Designing a nanobody against ribosomal silencing factor RsfS

The target is the ribosomal silencing factor RsfS from Eubacteriales, and the binder is a nanobody of 122 residues.

Target sequence: MEESTSKRNLQNATPLELAGAIIGELSKTRADNIKMLHVSDQTIIADYFVICTGTSNTQIRAISNTLEVKMGEMNVYPSHIEGLDEAAWVLLDYGSVIVHIFNSETRRFYNLEKLWADGADIDISKYIVVE

Starting nanobody: QVQLQESGGGLVQAGGSLRLSCAASGTTSRIQSFGWYRQAPGKEREFVATILMSRITLYADSVKGRFTISRDNAKNTVYLQMNSLKPEDTAVYYCAVGLFDRDRGGKLVQYWGQGTQVTVSS

The predicted pose of the binder on its target:
Amino acid sequence: MEESTSKRNLQNATPLELAGAIIGELSKTRADNIKMLHVSDQTIIADYFVICTGTSNTQIRAISNTLEVKMGEMNVYPSHIEGLDEAAWVLLDYGSVIVHIFNSETRRFYNLEKLWADGADIDISKYIVVE
Amino acid sequence: QVQLQESGGGLVQAGGSLRLSCAASGTTSRIQSFGWYRQAPGKEREFVATILMSRITLYADSVKGRFTISRDNAKNTVYLQMNSLKPEDTAVYYCAVGLFDRDRGGKLVQYWGQGTQVTVSS
């Protein structure tokens, strides 16, 4: 009975708790340059964007698939996933949090951080997993 | 070769409405983004609205609350519903499309339409 089950249930997580858990999983899968933007003052689509970079289309697909599995272990499921075929920009819609996994070129082109420049850039150091 | 066909421009009195359309053809690649830009005489082209992926919308402050962007993925078509039009909205409106072009190794490419005139009289 010592083998752990799912660490926690996030069905009723606040948007911030949900974003933090997502960032933790992205950090474990070594997604680069993880950013969290507070966007609720600028759009009704979500409370937060979580943005990161993968180094190849294979890694981007792996980051996306691992995130979906790990969040599912905490009873959280995306309502929509988009962009897996190209794997240059993958979007996972978790309702209050939208996750964006880019390659470097696409991230620079769309530059979501600049488009939402008045959104707060949240200090995410407490969510990053160092392992 | 991606082709963009804008339509729906015209002359309208202030306070009126127009709906612009932009249909993309000539590609099997999924369209990542549609945008609308406008250029008034003597001015630089400026951003109006974009819809990123299937659902992320962003508007210029000058049109927020009056304009609505939407897309029909089955038709590869973007729409701009323009309500409460003002004379300062007078411009040529350009459609822009971003996609990862399979024929160009998946490279991100942006295409522009030829523009449609919108004229708002006082």

Residues are numbered sequentially along each chain, not by an antibody scheme. All structures and changes in binding described here come from computation, not from experiment.

The starting design uses all three CDR loops. In CDR1, R30 forms salt bridges with target E82 and E86, and S33 hydrogen-bonds to target Y110. CDR2 lies across the target's strands: L52, M53, I56 and L58 cover a hydrophobic patch that includes target W89, L91 and W116, while S54 and R55 pair with target E82 and D93. In CDR3, F100 rests against target E86, A88 and T106, and L108 and Q110 meet the helix bearing target F109. Each mutant is made from the current lead and compared with it. Swaps always refer to nanobody residues.

1. S54R ranks about the same as the starting design, which remains the lead. Serine hydrogen-bonds to target E82 through both side chain and backbone, and arginine replaces these bonds with a salt bridge to the same glutamate. One polar attachment seems to be traded for another of similar worth.

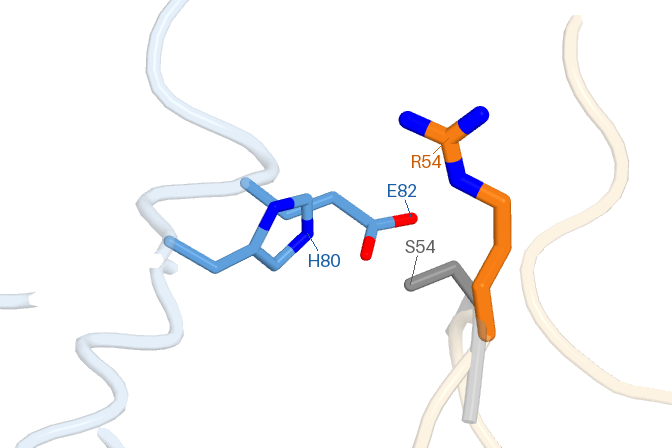
S54R beside target H80 and E82, with the old side chain in gray, the new one in orange and target residues in blue. In every panel, a dashed line is a polar contact in that particular model; the discussion ignores those that don't recur across predictions.

2. With M53G and G106N, the modelled interface improves, and this mutant becomes the current lead. Methionine lies against target E82, W89 and L91, whereas glycine only grazes E82. In CDR3, the new asparagine reaches target E86, where glycine had no lasting contact. Nanobody R55 also gains a hydrogen bond to the backbone of target I45. Removing bulk may let CDR2 settle differently, but the two swaps share the credit.

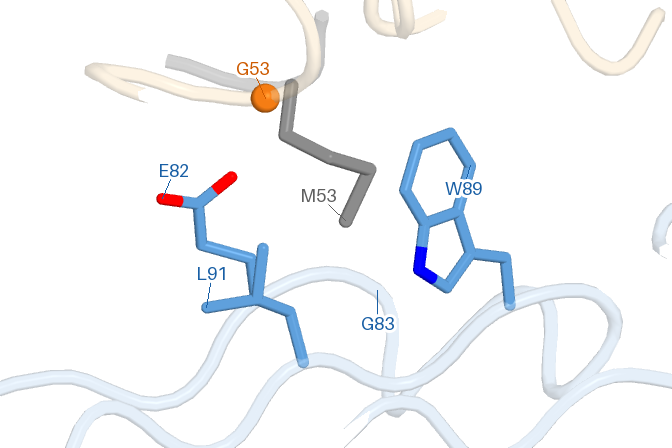
M53G with target E82, G83, W89 and L91.

3. G53Y with T57L ranks far worse, so the lead stands. Tyrosine refills the space beside target E82, W89 and L91 and hydrogen-bonds to the W89 backbone. However, nanobody S54 loses its bonds to target E82, and R55 its bond to target I45. Threonine 57 brushes target T43, I45 and W116, but leucine brushes only T43. The large ring may displace its neighbours, though the leucine could also be responsible.

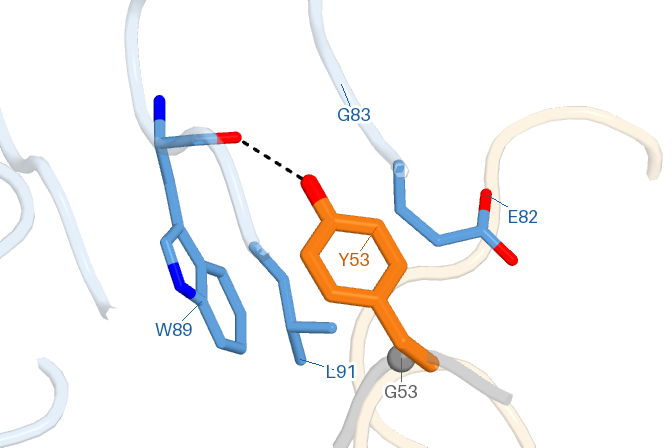
G53Y with target E82, G83, W89 and L91.

4. The pair R30M and F100V ranks far worse and is dropped. In the lead, R30 makes a salt bridge with target E86, and F100 spans target E86, A88, W89 and T106. Methionine has no charge and valine has much less reach, so both interactions are plausibly compromised. The mutant cannot be placed reliably on the target, which leaves its contacts unknown.

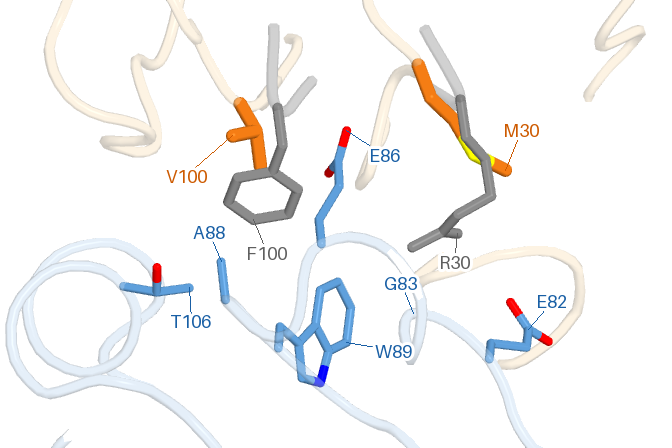
F100V and R30M with target E82, E86, A88, W89 and T106.

5. Under R30E, L52F and L58S, the modelled interface deteriorates sharply, and the lead is unchanged. Again no trustworthy binding arrangement emerges. Glutamate would bring a negative charge near target E86, phenylalanine might crowd target W89 and Y110, and serine would offer less hydrophobic surface to target L115 and W116. Any of these could contribute.

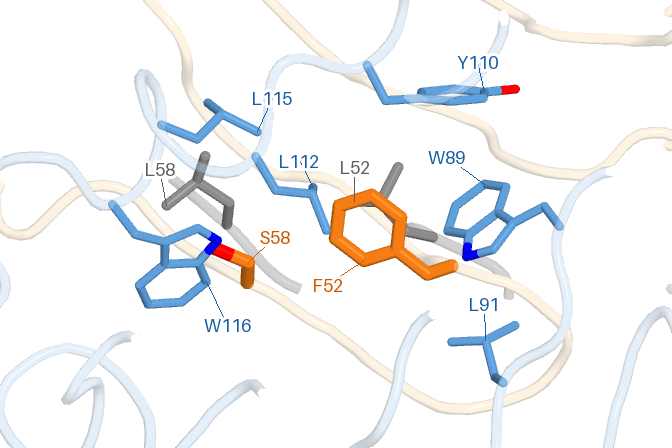
L52F and L58S with target W89, Y110, L115 and W116.

6. T57L with R102G ranks far worse and is not kept. Position 102 has no stable target contact as either residue, and leucine 57 again only skims target T43. Nanobody S54 gains a hydrogen bond to target H80, but R55 loses its bond to the target I45 backbone and F100 leaves target T106. Both mutants containing T57L lose that R55 bond, which casts suspicion on leucine without isolating its effect.

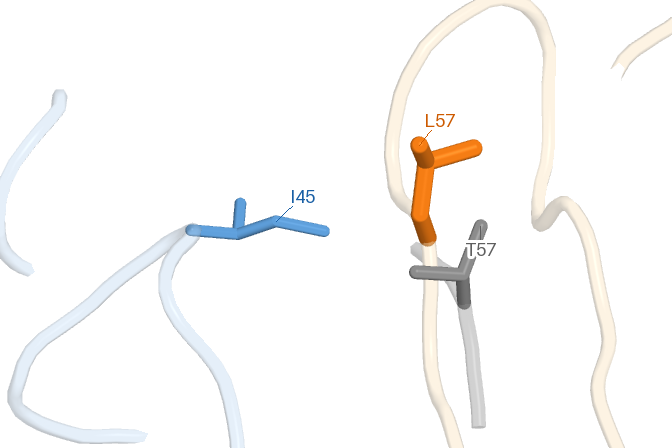
T57L beside target I45.

7. Q32R ranks better and takes over as the current lead. Glutamine simply rests against target W89. Arginine keeps that contact, hydrogen-bonds to the W89 backbone, touches target E82 and forms a salt bridge with target E86, a bridge that nanobody R30 gives up. Nanobody L108 also reaches target T106. A long, positive side chain appears to suit this spot, where a tryptophan lies beside acidic residues.

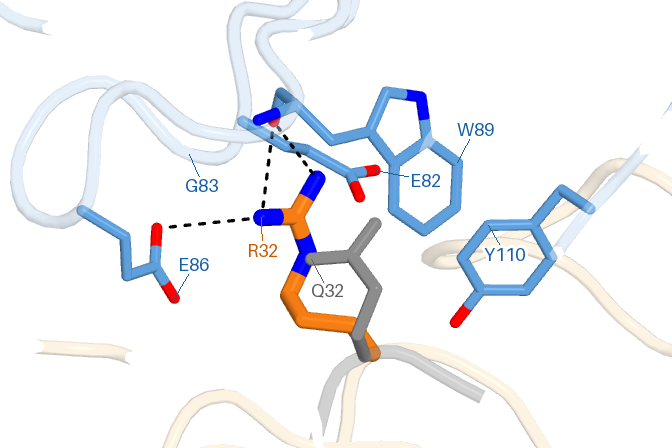
Q32R with target E82, E86, W89 and Y110.

8. The modelled interface deteriorates with F100I, so phenylalanine stays. Its ring reaches target E86, A88, W89 and T106, while isoleucine retains only E86. Nanobody L52 and L58 pick up other contacts, although L58 loses target L115. Hydrophobicity alone seems insufficient at position 100, where the breadth of the ring probably matters.

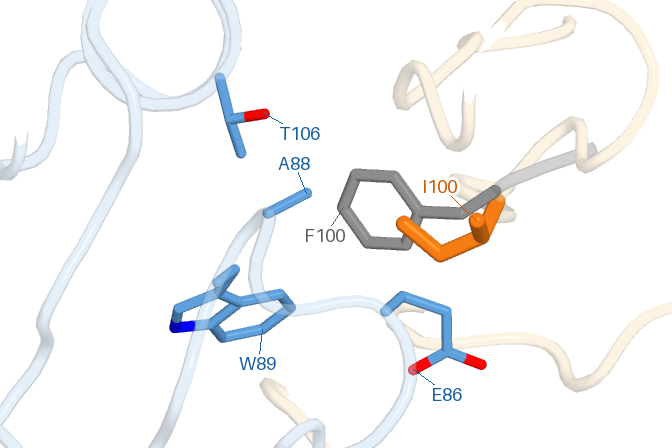
F100I with target E86, A88, W89 and T106.

9. T57P leaves the ranking essentially unchanged and is not adopted here. Threonine makes only glancing contact with target T43 and W116. With proline, the backbone hydrogen-bonds to target T43 and the ring leans on target I45. Nanobody R32 adds a salt bridge to target E82, and L52 reaches target F49 and L112. The contacts do not explain why these gains bring no benefit.

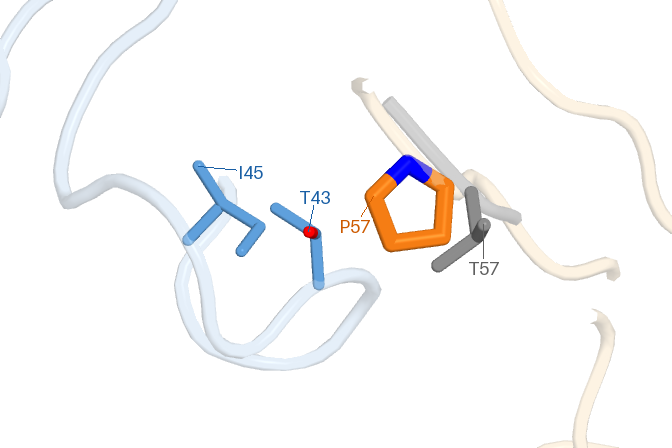
T57P with target T43 and I45.

10. Combining S33T and F100L gives a mutant that ranks far worse, and the lead holds. Threonine preserves the hydrogen bond to target Y110 and adds contact with target W89. Leucine, like isoleucine before it, keeps only target E86 from the phenylalanine's footprint. The salt bridge to E86 also passes from nanobody R32 back to R30. Losing the ring is a likely cause, although threonine may add to the cost.

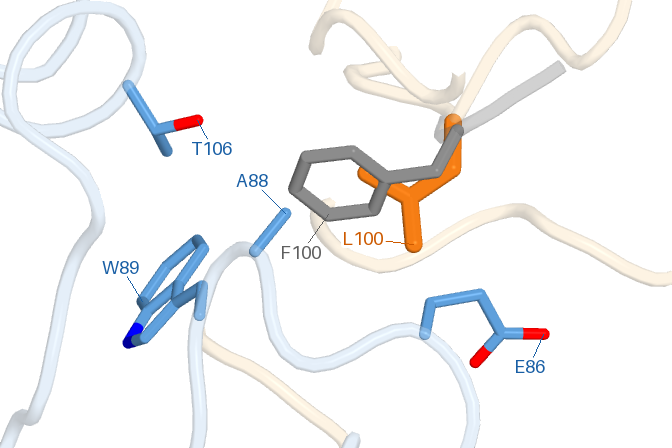
F100L with target E86, A88, W89 and T106.

11. The triple swap R55Y, G98I and N106K ranks worse and is discarded. Arginine 55 touches target I45 and forms a salt bridge with target D93, while tyrosine lies against target H80 and offers D93 only a hydrogen bond. Isoleucine 98 adds packing with target F109 and Y110, but lysine 106 loses the asparagine's contact with target E86, and nanobody F100 parts from target W89. The missing salt bridge may matter, but it is one change among several.

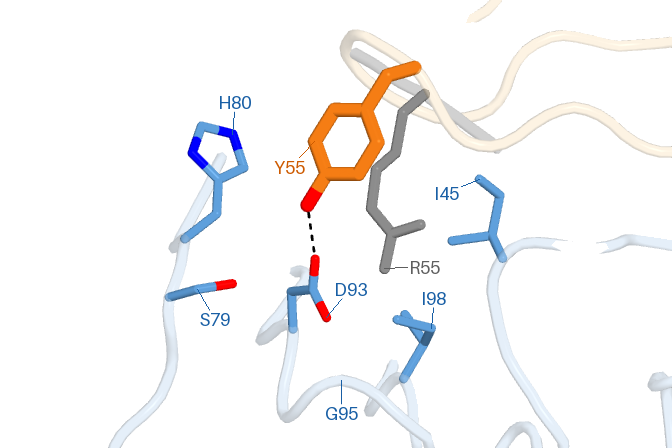
R55Y with target I45, H80, D93 and I98.

12. I56F ranks worse, so isoleucine is retained. Isoleucine sits against target F49 and I98. Phenylalanine keeps F49 but exchanges I98 for target I45, and nanobody L58 loses target L115. This hydrophobic site seems to fit a compact, branched side chain more comfortably than a ring.

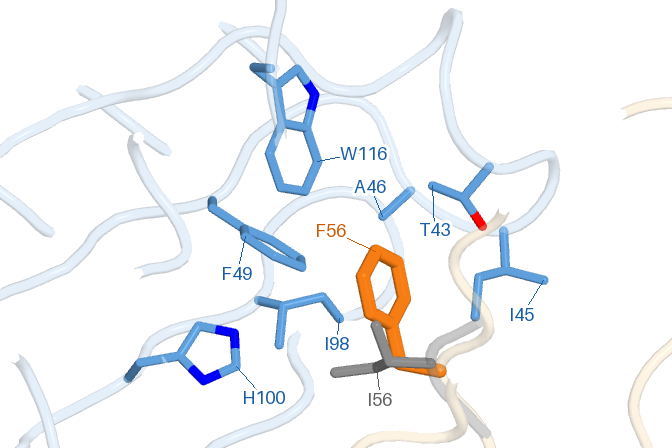
I56F with target I45, F49, I98 and W116.

13. With L58S, L108P and Q110P, the modelled interface deteriorates greatly, and none is carried forward. Serine still touches target L115 and W116, proline 108 keeps target T106 and F109 while adding E105, and proline 110 still meets target F109. The contacts therefore explain little. Serine buries less hydrophobic surface than leucine, and two prolines may strain CDR3, but both explanations are conjecture.

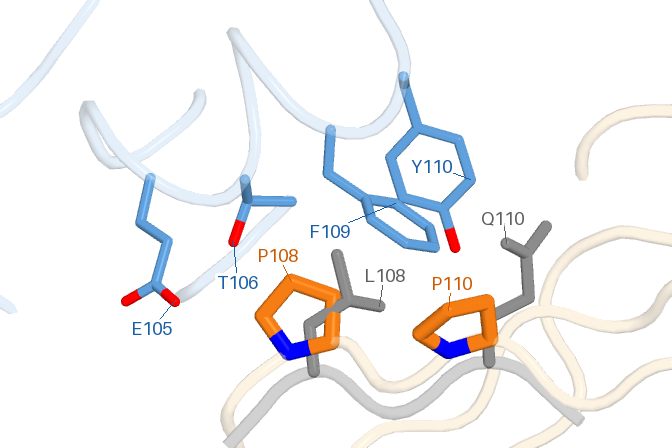
L108P and Q110P with target E105, T106, F109 and Y110.

14. R30S, T57P and L108I together rank better, making this mutant the current lead. Position 30 has no lasting contact before or after, so its arginine appears dispensable with R32 present. Proline 57 repeats its earlier gains, including the backbone bond to target T43. Isoleucine 108 keeps target T106 and F109 and adds Y110, while nanobody N106 loses target E86. Since T57P alone is neutral, the benefit probably involves the other swaps or the combination.

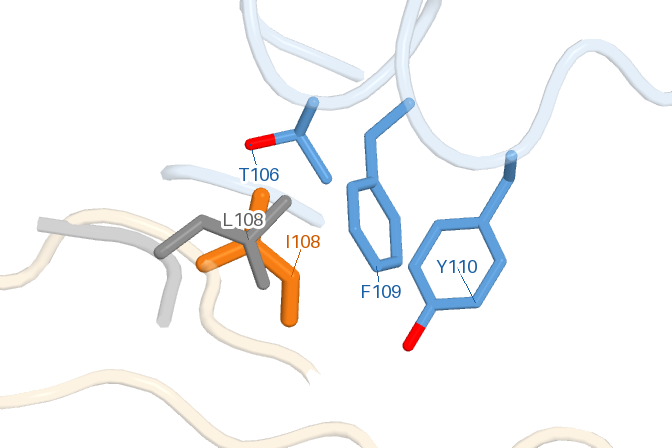
L108I with target T106, F109 and Y110.

15. S54Y with Y59D ranks worse, leaving the lead in place. Tyrosine 54 keeps the backbone bond to target E82 and lies against target H80, but it lacks the serine's side-chain hydrogen bonds to both. Aspartate 59 loses the backbone-to-backbone bond with target Q42 and scarcely reaches that residue. Either loss of polar anchoring could account for the decline.

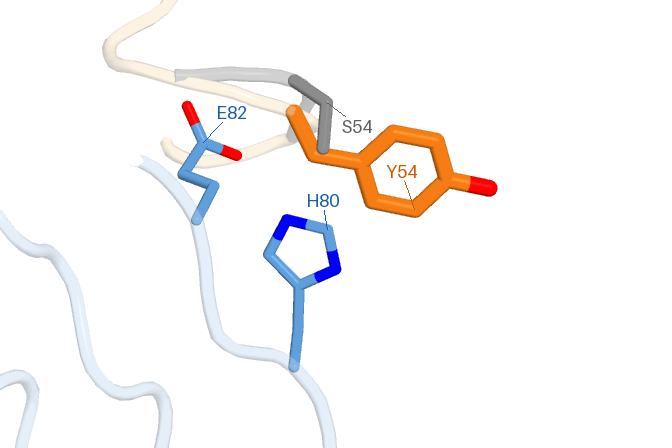
S54Y with target H80 and E82.

The best design overall is mutant 14, carrying R30S, Q32R, M53G, T57P, G106N and L108I. It ranks far better than the start, and its interface is predicted with confidence.

Final nanobody: QVQLQESGGGLVQAGGSLRLSCAASGTTSSIRSFGWYRQAPGKEREFVATILGSRIPLYADSVKGRFTISRDNAKNTVYLQMNSLKPEDTAVYYCAVGLFDRDRGNKIVQYWGQGTQVTVSS

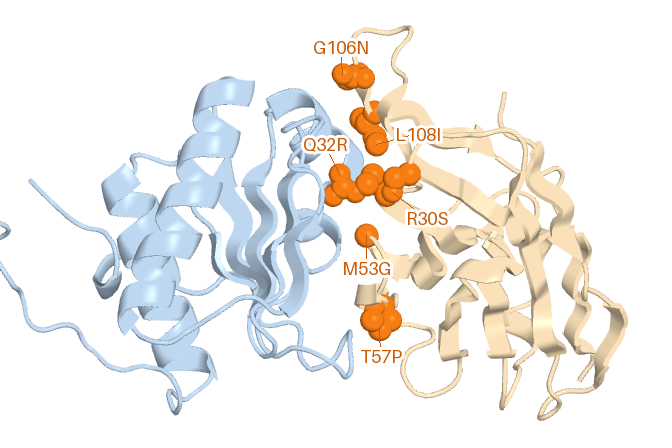
The final complex, with the target in pale blue, the nanobody in pale orange and side chains that differ from the start as orange spheres.

The predictions favor a binder that covers the target's hydrophobic surface and answers the acidic residues around it. Arginine at nanobody position 32 has the clearest support, engaging target E82, E86 and W89, and R55 pairs with target D93. Small polar residues at 33 and 54 supply hydrogen bonds to target Y110, H80 and E82, although arginine at 54 is tolerated in the starting design. The nanobody backbone at 57 and 59 fastens to target T43 and Q42.

For packing, the predictions favor an aromatic ring at nanobody position 100, aliphatic side chains at 52, 56 and 58 around target F49, and isoleucine or leucine at 108 against target F109. Avoid replacing F100 with an aliphatic residue or enlarging I56 to phenylalanine. Bulk at 53, leucine at 57, serine at 58 and prolines at 108 and 110 also warrant caution, though each is tested only alongside other swaps.